Target: Heme iron utilization protein, from Opitutae

Target sequence: MSTPESPLSSQDIARIIGHMNEDHADSVLAYAQHFGRLPEASAAQIVKLDADSLTMNAQIGNDSKTIKVPFGHSLESAHDAHMTMVQMSKAAKRALADKA

Starting binder sequence: SKKKYDALIKLLEKVKKKVPEELAKLFEALIEVVIEAKKNGAKAGLKKVDEYVKIIKKEAKKENLSEEIAEAVDGALFLVKMAFEKMNQ

Every structure and every outcome below is a computer model's view of the interface, not a laboratory measurement.

### Trial 1: K57R/E71K

The first trial changes two binder residues, Lys57 on helix 3 to arginine and Glu71 on helix 4 to lysine. Together they make the modelled interaction weaker than in the starting design, which stays the running best. Before the change, Lys57 forms a salt bridge with target Asp23, while Glu71 pairs with target Lys90 and lies against Val86. The model no longer places the variant with confidence, so its new contacts can't be read. Arginine keeps the positive charge at 57, so the likelier problem is lysine at 71 facing Lys90, like against like, though the pair doesn't separate the two.

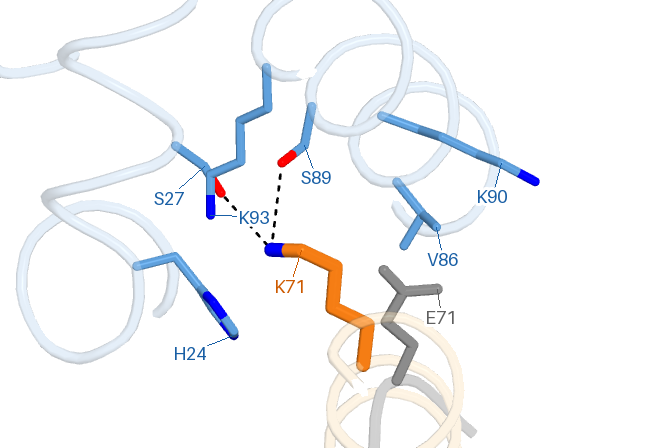
Close-up of E71K, with the old side chain in gray, the new one in orange and target residues, including Val86 and Lys90, in blue. Throughout, dashed lines are the polar contacts of just the one model drawn; the text goes by what most predictions agree on, which may be fewer bonds.

### Trial 2: K57Y/F78T/Q89T

Here Lys57 becomes tyrosine, Phe78 on helix 4 becomes threonine, and Gln89 in the loop near the end of the chain becomes threonine. The modelled interaction gets weaker, and all three replacements are dropped. In the running best, Lys57 pairs with target Asp23, Phe78 rests on Arg15, Ile16 and His19, and Gln89 hydrogen-bonds to Gln11. The variant has no reliable placement. A small threonine probably fills far less of the space that phenylalanine occupies, but the shares of the three changes remain unknown.

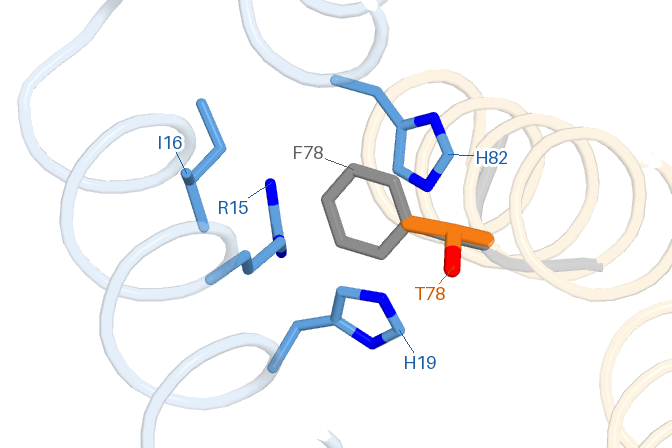
Close-up of F78T, laid onto the earlier design's pose, with target Arg15, Ile16, His19 and His82.

### Trial 3: L79S/M82G

Two helix 4 residues shrink: Leu79 to serine and Met82 to glycine. The modelled interaction gets weaker, so the starting design is still the running best. Leu79 had been lying against target Ala78 and His79, and Met82 against Asp12, Arg15 and Ala78. With the variant's position uncertain, the likely reason is lost nonpolar surface: serine is small and polar, and glycine has no side chain at all.

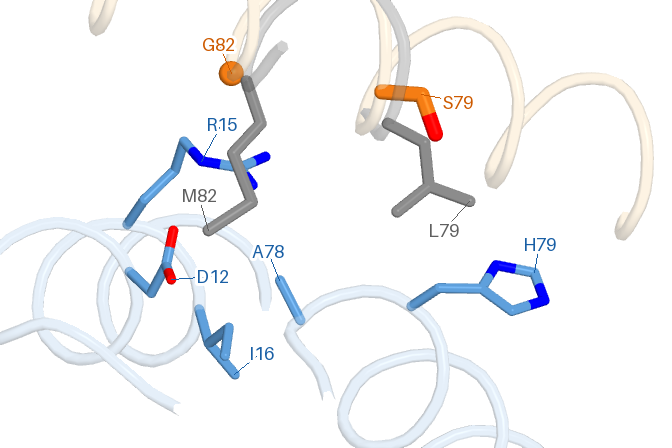
Close-up of M82G and L79S, with target Asp12, Arg15, Ala78 and His79 among the residues drawn.

### Trial 4: E71D

A single replacement shortens Glu71 on helix 4 to aspartate, keeping its negative charge. The modelled interaction gets stronger, and E71D is carried forward into a new running best. Asp71 keeps both of the earlier contacts, the salt bridge with target Lys90 and the packing on Val86. Nearby, the binder's Glu67 now also reaches Lys90. That extra contact may contribute to the gain, since a second acid suits a lysine.

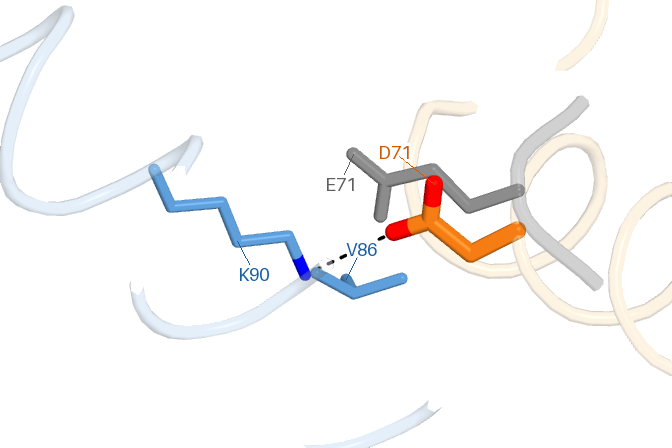
Close-up of E71D, with target Val86 and Lys90.

### Trial 5: D74W/L79V

Asp74, midway along helix 4, becomes tryptophan, and Leu79 becomes valine. The modelled interaction gets much weaker, and neither replacement is kept. Asp74 hydrogen-bonds to target His19, His24 and His82, despite sitting close to the like-charged Asp23; Leu79 covers Ala78 and His79. No trustworthy pose replaces these contacts. Tryptophan is bulky and can't take over aspartate's charge among the histidines, which may explain much of the loss, though L79V could add to it.

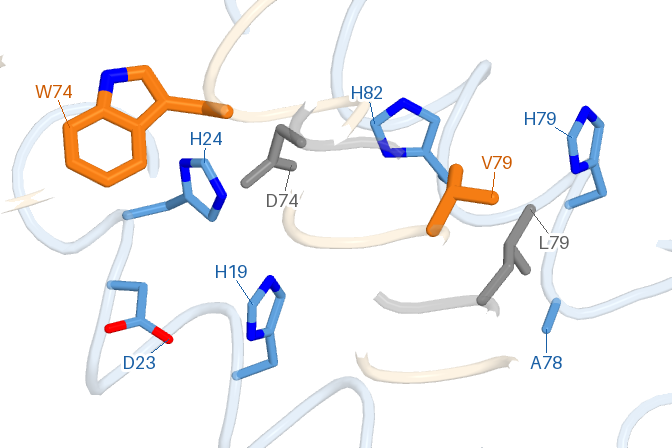
Close-up of D74W and L79V, with target His19, Asp23, His24, Ala78, His79 and His82.

### Trial 6: I55K/D71N

Ile55 on helix 3 becomes lysine, and Asp71 becomes asparagine. The modelled interaction holds level with the running best, which therefore stays unchanged. Residue 55 has no lasting contact with the target before or after. At 71, asparagine still lies against target Val86 but, being uncharged, gives up the salt bridge with Lys90. That loss carries no visible cost in this pair, perhaps because Glu67 also lies near Lys90.

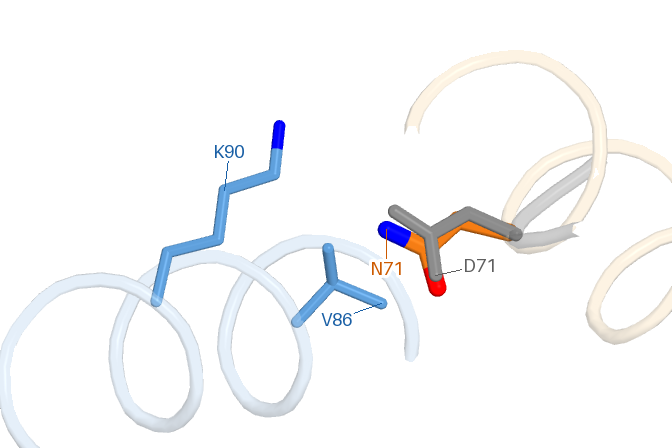
Close-up of D71N, with target Val86 and Lys90.

### Trial 7: E67D/G75Y/E85Y/K86R

Four helix 4 replacements arrive together: Glu67 to aspartate, Gly75 to tyrosine, Glu85 to tyrosine and Lys86 to arginine. The modelled interaction becomes much weaker, and all four are discarded. In the running best, Glu67 touches target Lys90, Gly75 lies beside His82 with only slight contact, Glu85 pairs with Arg15, and Lys86 pairs with Asp12. The variant can't be placed confidently. E85Y removes the negative charge opposite Arg15, a plausible source of trouble, but nothing here isolates it from the other three.

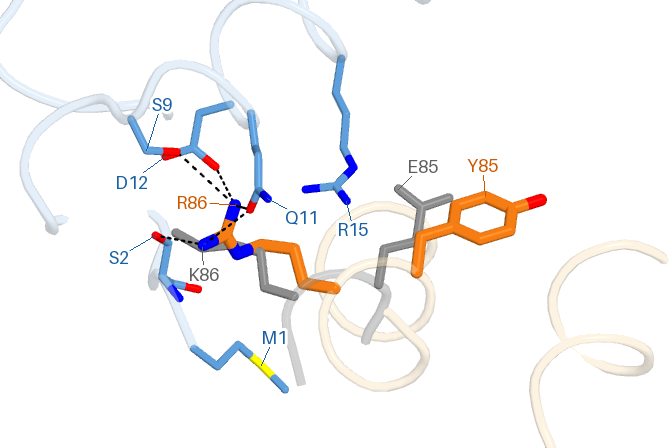
Close-up of K86R and E85Y, with target Asp12 and Arg15 among the residues drawn.

### Trial 8: K14E

Lys14 on helix 1 becomes glutamate, reversing its charge. The modelled interaction is essentially unchanged, and the running best stands. Neither side chain makes a steady contact with the target, which fits a position away from the interface.

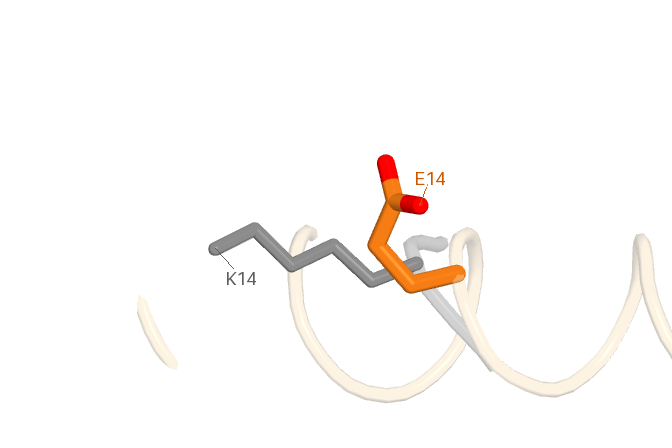
Close-up of K14E, with no target residue close enough to be drawn.

### Trial 9: E68D/M82L/A83G

Three more helix 4 residues change: Glu68 to aspartate, Met82 to leucine and Ala83 to glycine. The modelled interaction gets stronger, and all three join E71D in a new running best. Residue 68 previously had no lasting contact; as aspartate it forms a salt bridge with target Lys90. At 82, contact shifts from Asp12 and Ala78 to Arg15, while residue 83 touches nothing in either version. Phe78 also gains contact with His82. The new charge pair is a reasonable explanation, but the trio can't be divided.

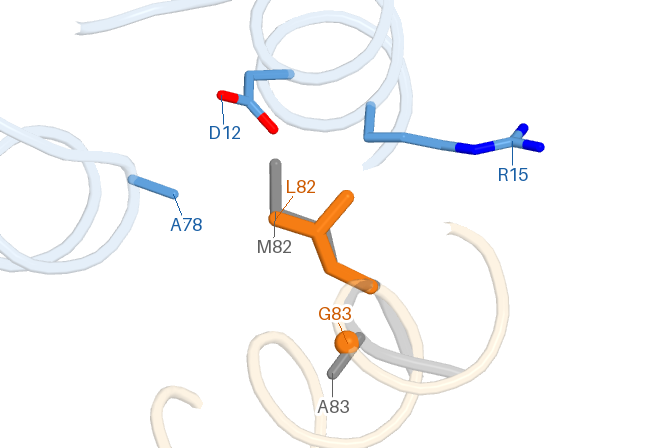
Close-up of M82L and A83G, with target Asp12, Arg15 and Ala78.

### Trial 10: E67K

Glu67 on helix 4 becomes lysine, alone. The modelled interaction gets weaker, and glutamate stays. Glu67 had been touching target Lys90; Lys67 instead sits near Lys93, another positive charge. The binder's Lys4 and Leu79 pick up contacts near the start of the target chain, at Met1, Thr3 and Pro4, but Phe78 loses His82. Repulsion between like charges probably outweighs the additions.

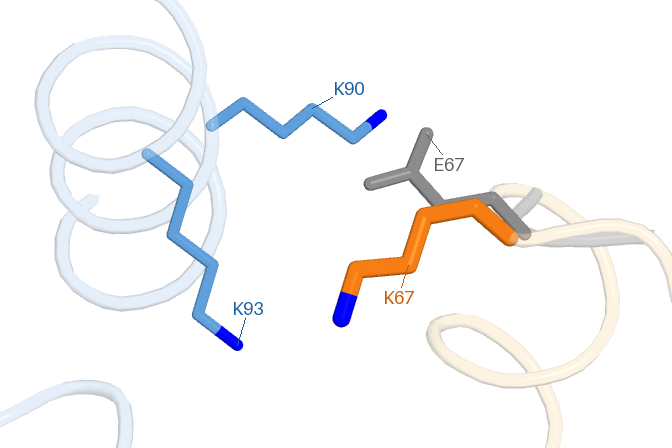
Close-up of E67K, with target Lys90 and Lys93.

### Trial 11: F78S

Phe78 becomes serine, with nothing else altered. The modelled interaction gets much weaker, and the replacement is rejected. Phenylalanine had been resting on target Arg15, Ile16, His19 and His82, whereas the serine variant has no dependable pose. Serine is too small and polar to replace that broad aromatic surface, and here the loss belongs to this position alone.

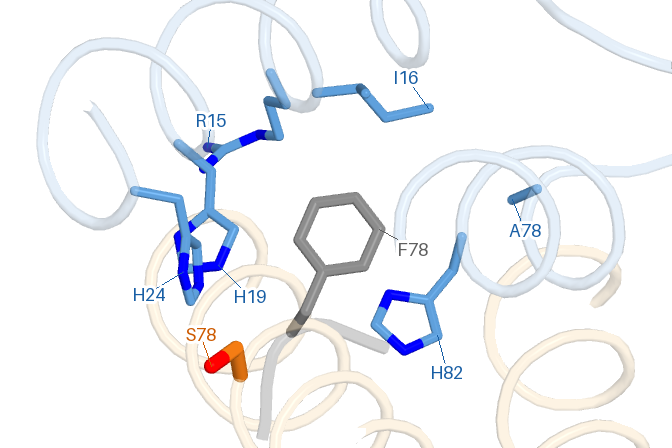
Close-up of F78S, with target Arg15, Ile16, His19 and His82 among the residues drawn.

### Trial 12: E67A

Glu67 is tested alone again, this time as alanine. The modelled interaction gets weaker, so glutamate remains in the running best. Its contact with target Lys90 disappears, and alanine finds no steady partner. Alanine brings no repulsion, so losing the acid near Lys90 seems costly in itself.

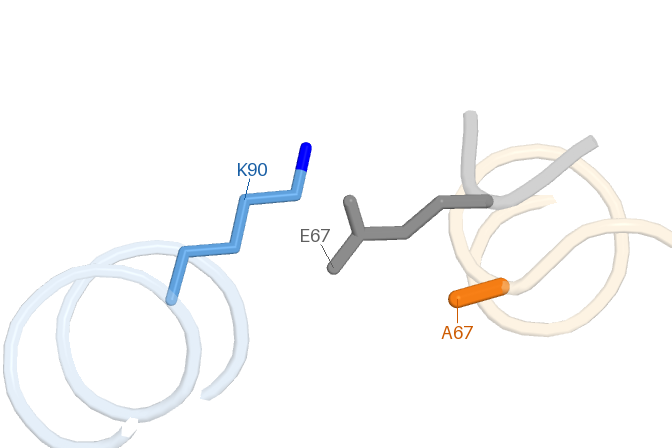
Close-up of E67A, with target Lys90.

### Trial 13: D71N/V80T

Asp71 becomes asparagine, now alongside Val80 to threonine, also on helix 4. The modelled interaction gets stronger, and both replacements are carried forward. Asn71 keeps its packing on target Val86 but loses the salt bridge with Lys90, while residue 80 has no steady contact in either form. Elsewhere, Lys86 gains contact with Ser2, including a hydrogen bond, and Lys4 reaches Met1, while Phe78 gives up His82. Asp68 still offers Lys90 a negative partner, which may make the charge at 71 dispensable.

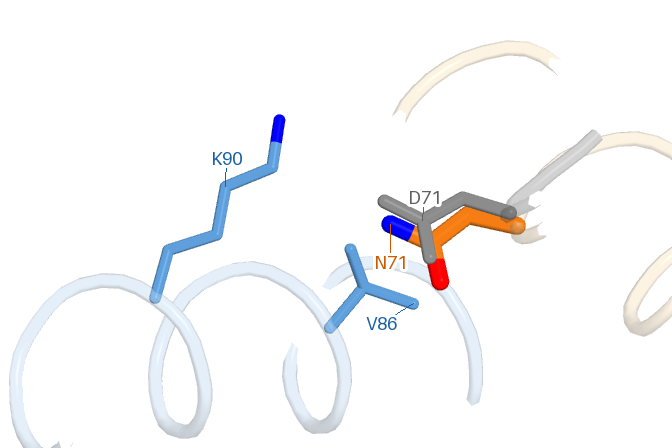
Close-up of D71N, with target Val86 and Lys90.

### Trial 14: E67A/D74G/L79M

Glu67 becomes alanine, Asp74 glycine and Leu79 methionine. The modelled interaction gets much weaker, and none of the three is retained. They replace the contact with target Lys90, the hydrogen bonds to His19, His24 and His82, and the packing on Ala78 and His79. The resulting pose is unreliable. E67A was already unfavorable alone; glycine's lack of any side chain to meet the histidines may account for the larger drop, though L79M is not ruled out.

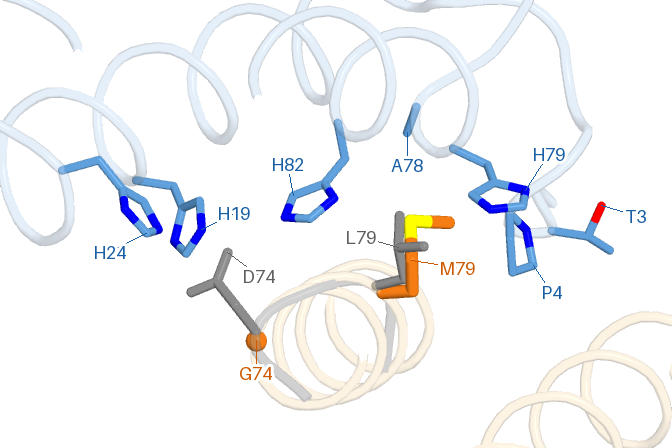
Close-up of L79M and D74G, laid onto the earlier design's pose, with target His19, His24, Ala78, His79 and His82 among the residues drawn.

### Trial 15: D74E/F78Y

Two conservative-looking replacements come together: Asp74 to glutamate and Phe78 to tyrosine. The modelled interaction gets much weaker, and the running best keeps its aspartate and phenylalanine. Asp74 serves the three target histidines, and Phe78 rests on Arg15, Ile16 and His19. The variant's placement is uncertain. Glutamate is longer and tyrosine adds a polar hydroxyl, so either may fit poorly in a site that seems sensitive to size.

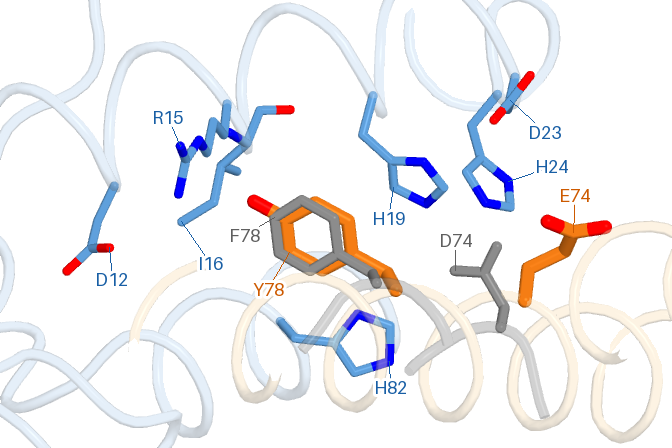
Close-up of F78Y and D74E, with target Arg15, Ile16, His19, Asp23, His24 and His82 among the residues drawn.

### Trial 16: K57R/L82T/E85Q

Lys57 becomes arginine, Leu82 threonine and Glu85 glutamine. The modelled interaction gets much weaker, and all three are set aside. Lys57 had paired with target Asp23, Leu82 had covered Asp12 and Arg15, and Glu85 had formed a salt bridge with Arg15. No confident placement survives. Glutamine lacks the charge to pair with Arg15, and threonine offers less nonpolar surface than leucine; either could matter.

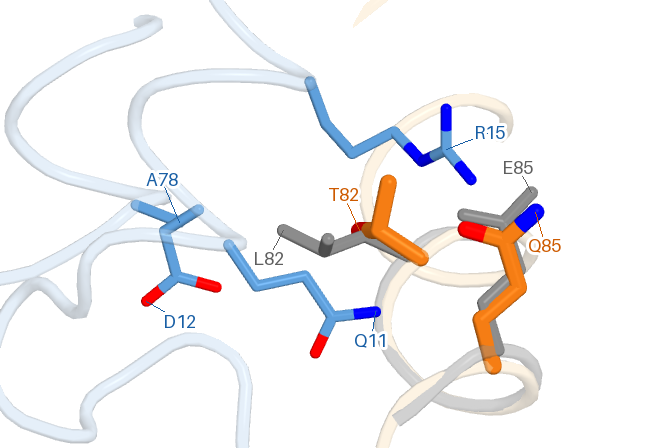
Close-up of L82T and E85Q, laid onto the earlier design's pose, with target Gln11, Asp12, Arg15 and Ala78.

### Trial 17: K14E/P20K/E36K/N88A

Four replacements are spread across the binder: Lys14 to glutamate on helix 1, Pro20 to lysine in a loop, Glu36 to lysine on helix 2, and Asn88 to alanine on helix 4. The modelled interaction gets much stronger, and all four are carried forward. None of these residues has a steady target contact before or after, so the contacts don't explain the gain. K14E alone had made no difference, which leaves the other three, or the combination, as the source.

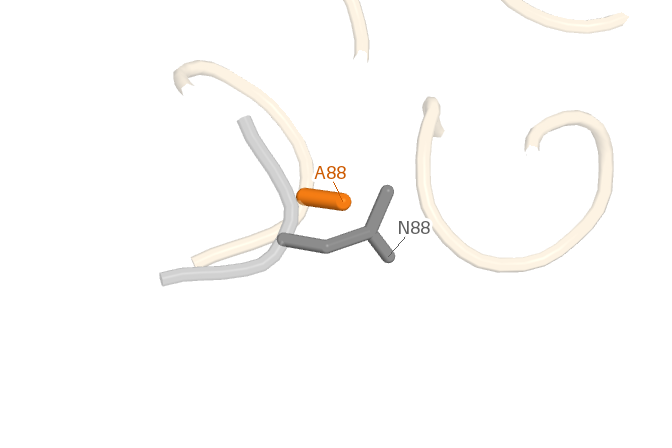
Close-up of N88A, with no target residue close enough to be drawn.

### The final design

The last trial's design is the overall best, and its modelled interaction is much stronger than the starting design's.

Final binder sequence: SKKKYDALIKLLEEVKKKVKEELAKLFEALIEVVIKAKKNGAKAGLKKVDEYVKIIKKEAKKENLSEDIANAVDGALFLTKLGFEKMAQ

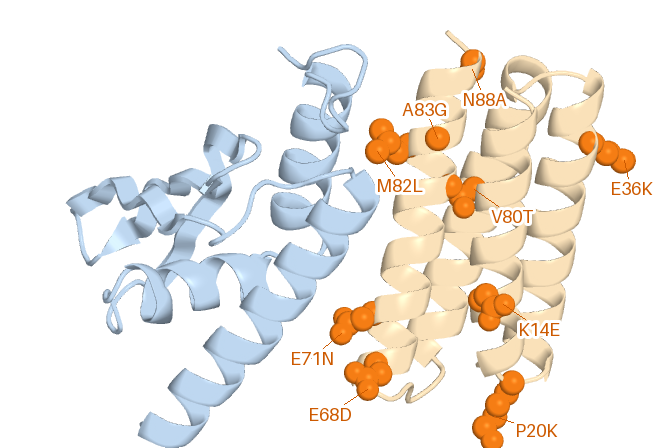
The whole final complex, with the target in pale blue, the binder in pale orange and the side chains that differ from the start as orange spheres.

### What this target wants from a binder

The predictions favor a helix 4 that combines a nonpolar center with well-placed charges. Phe78 is the clearest requirement: serine alone costs a great deal, and the trials containing threonine or tyrosine there also weaken. Leucine looks best at 79, and at 82 a medium-sized nonpolar residue, with leucine present in the final design. The evidence at both positions comes only from combined replacements.

Asp74 appears to suit the cluster of His19, His24 and His82. Tryptophan, glycine and glutamate all appear there in much weaker variants, though never alone. Gly75, whose backbone hydrogen-bonds to His82 in the final model, is best left small, with the same caution.

Near target Lys90, the predictions favor acids at 67 and 68. Glu67 has the firmer support, since alanine and lysine each weaken the interaction alone. Position 71 is more tolerant: aspartate helps alone, and asparagine is acceptable, but lysine is a poor bet.

Keeping Lys57 opposite Asp23, Glu85 opposite Arg15, Lys86 opposite Asp12 and Gln89 beside Gln11 is also sensible, although no trial isolates any of them. Above all, avoid placing positive charge against Lys90 and Lys93, or trimming the nonpolar center. Positions away from the interface still deserve attention, because the final large gain came from there without a contact to explain it.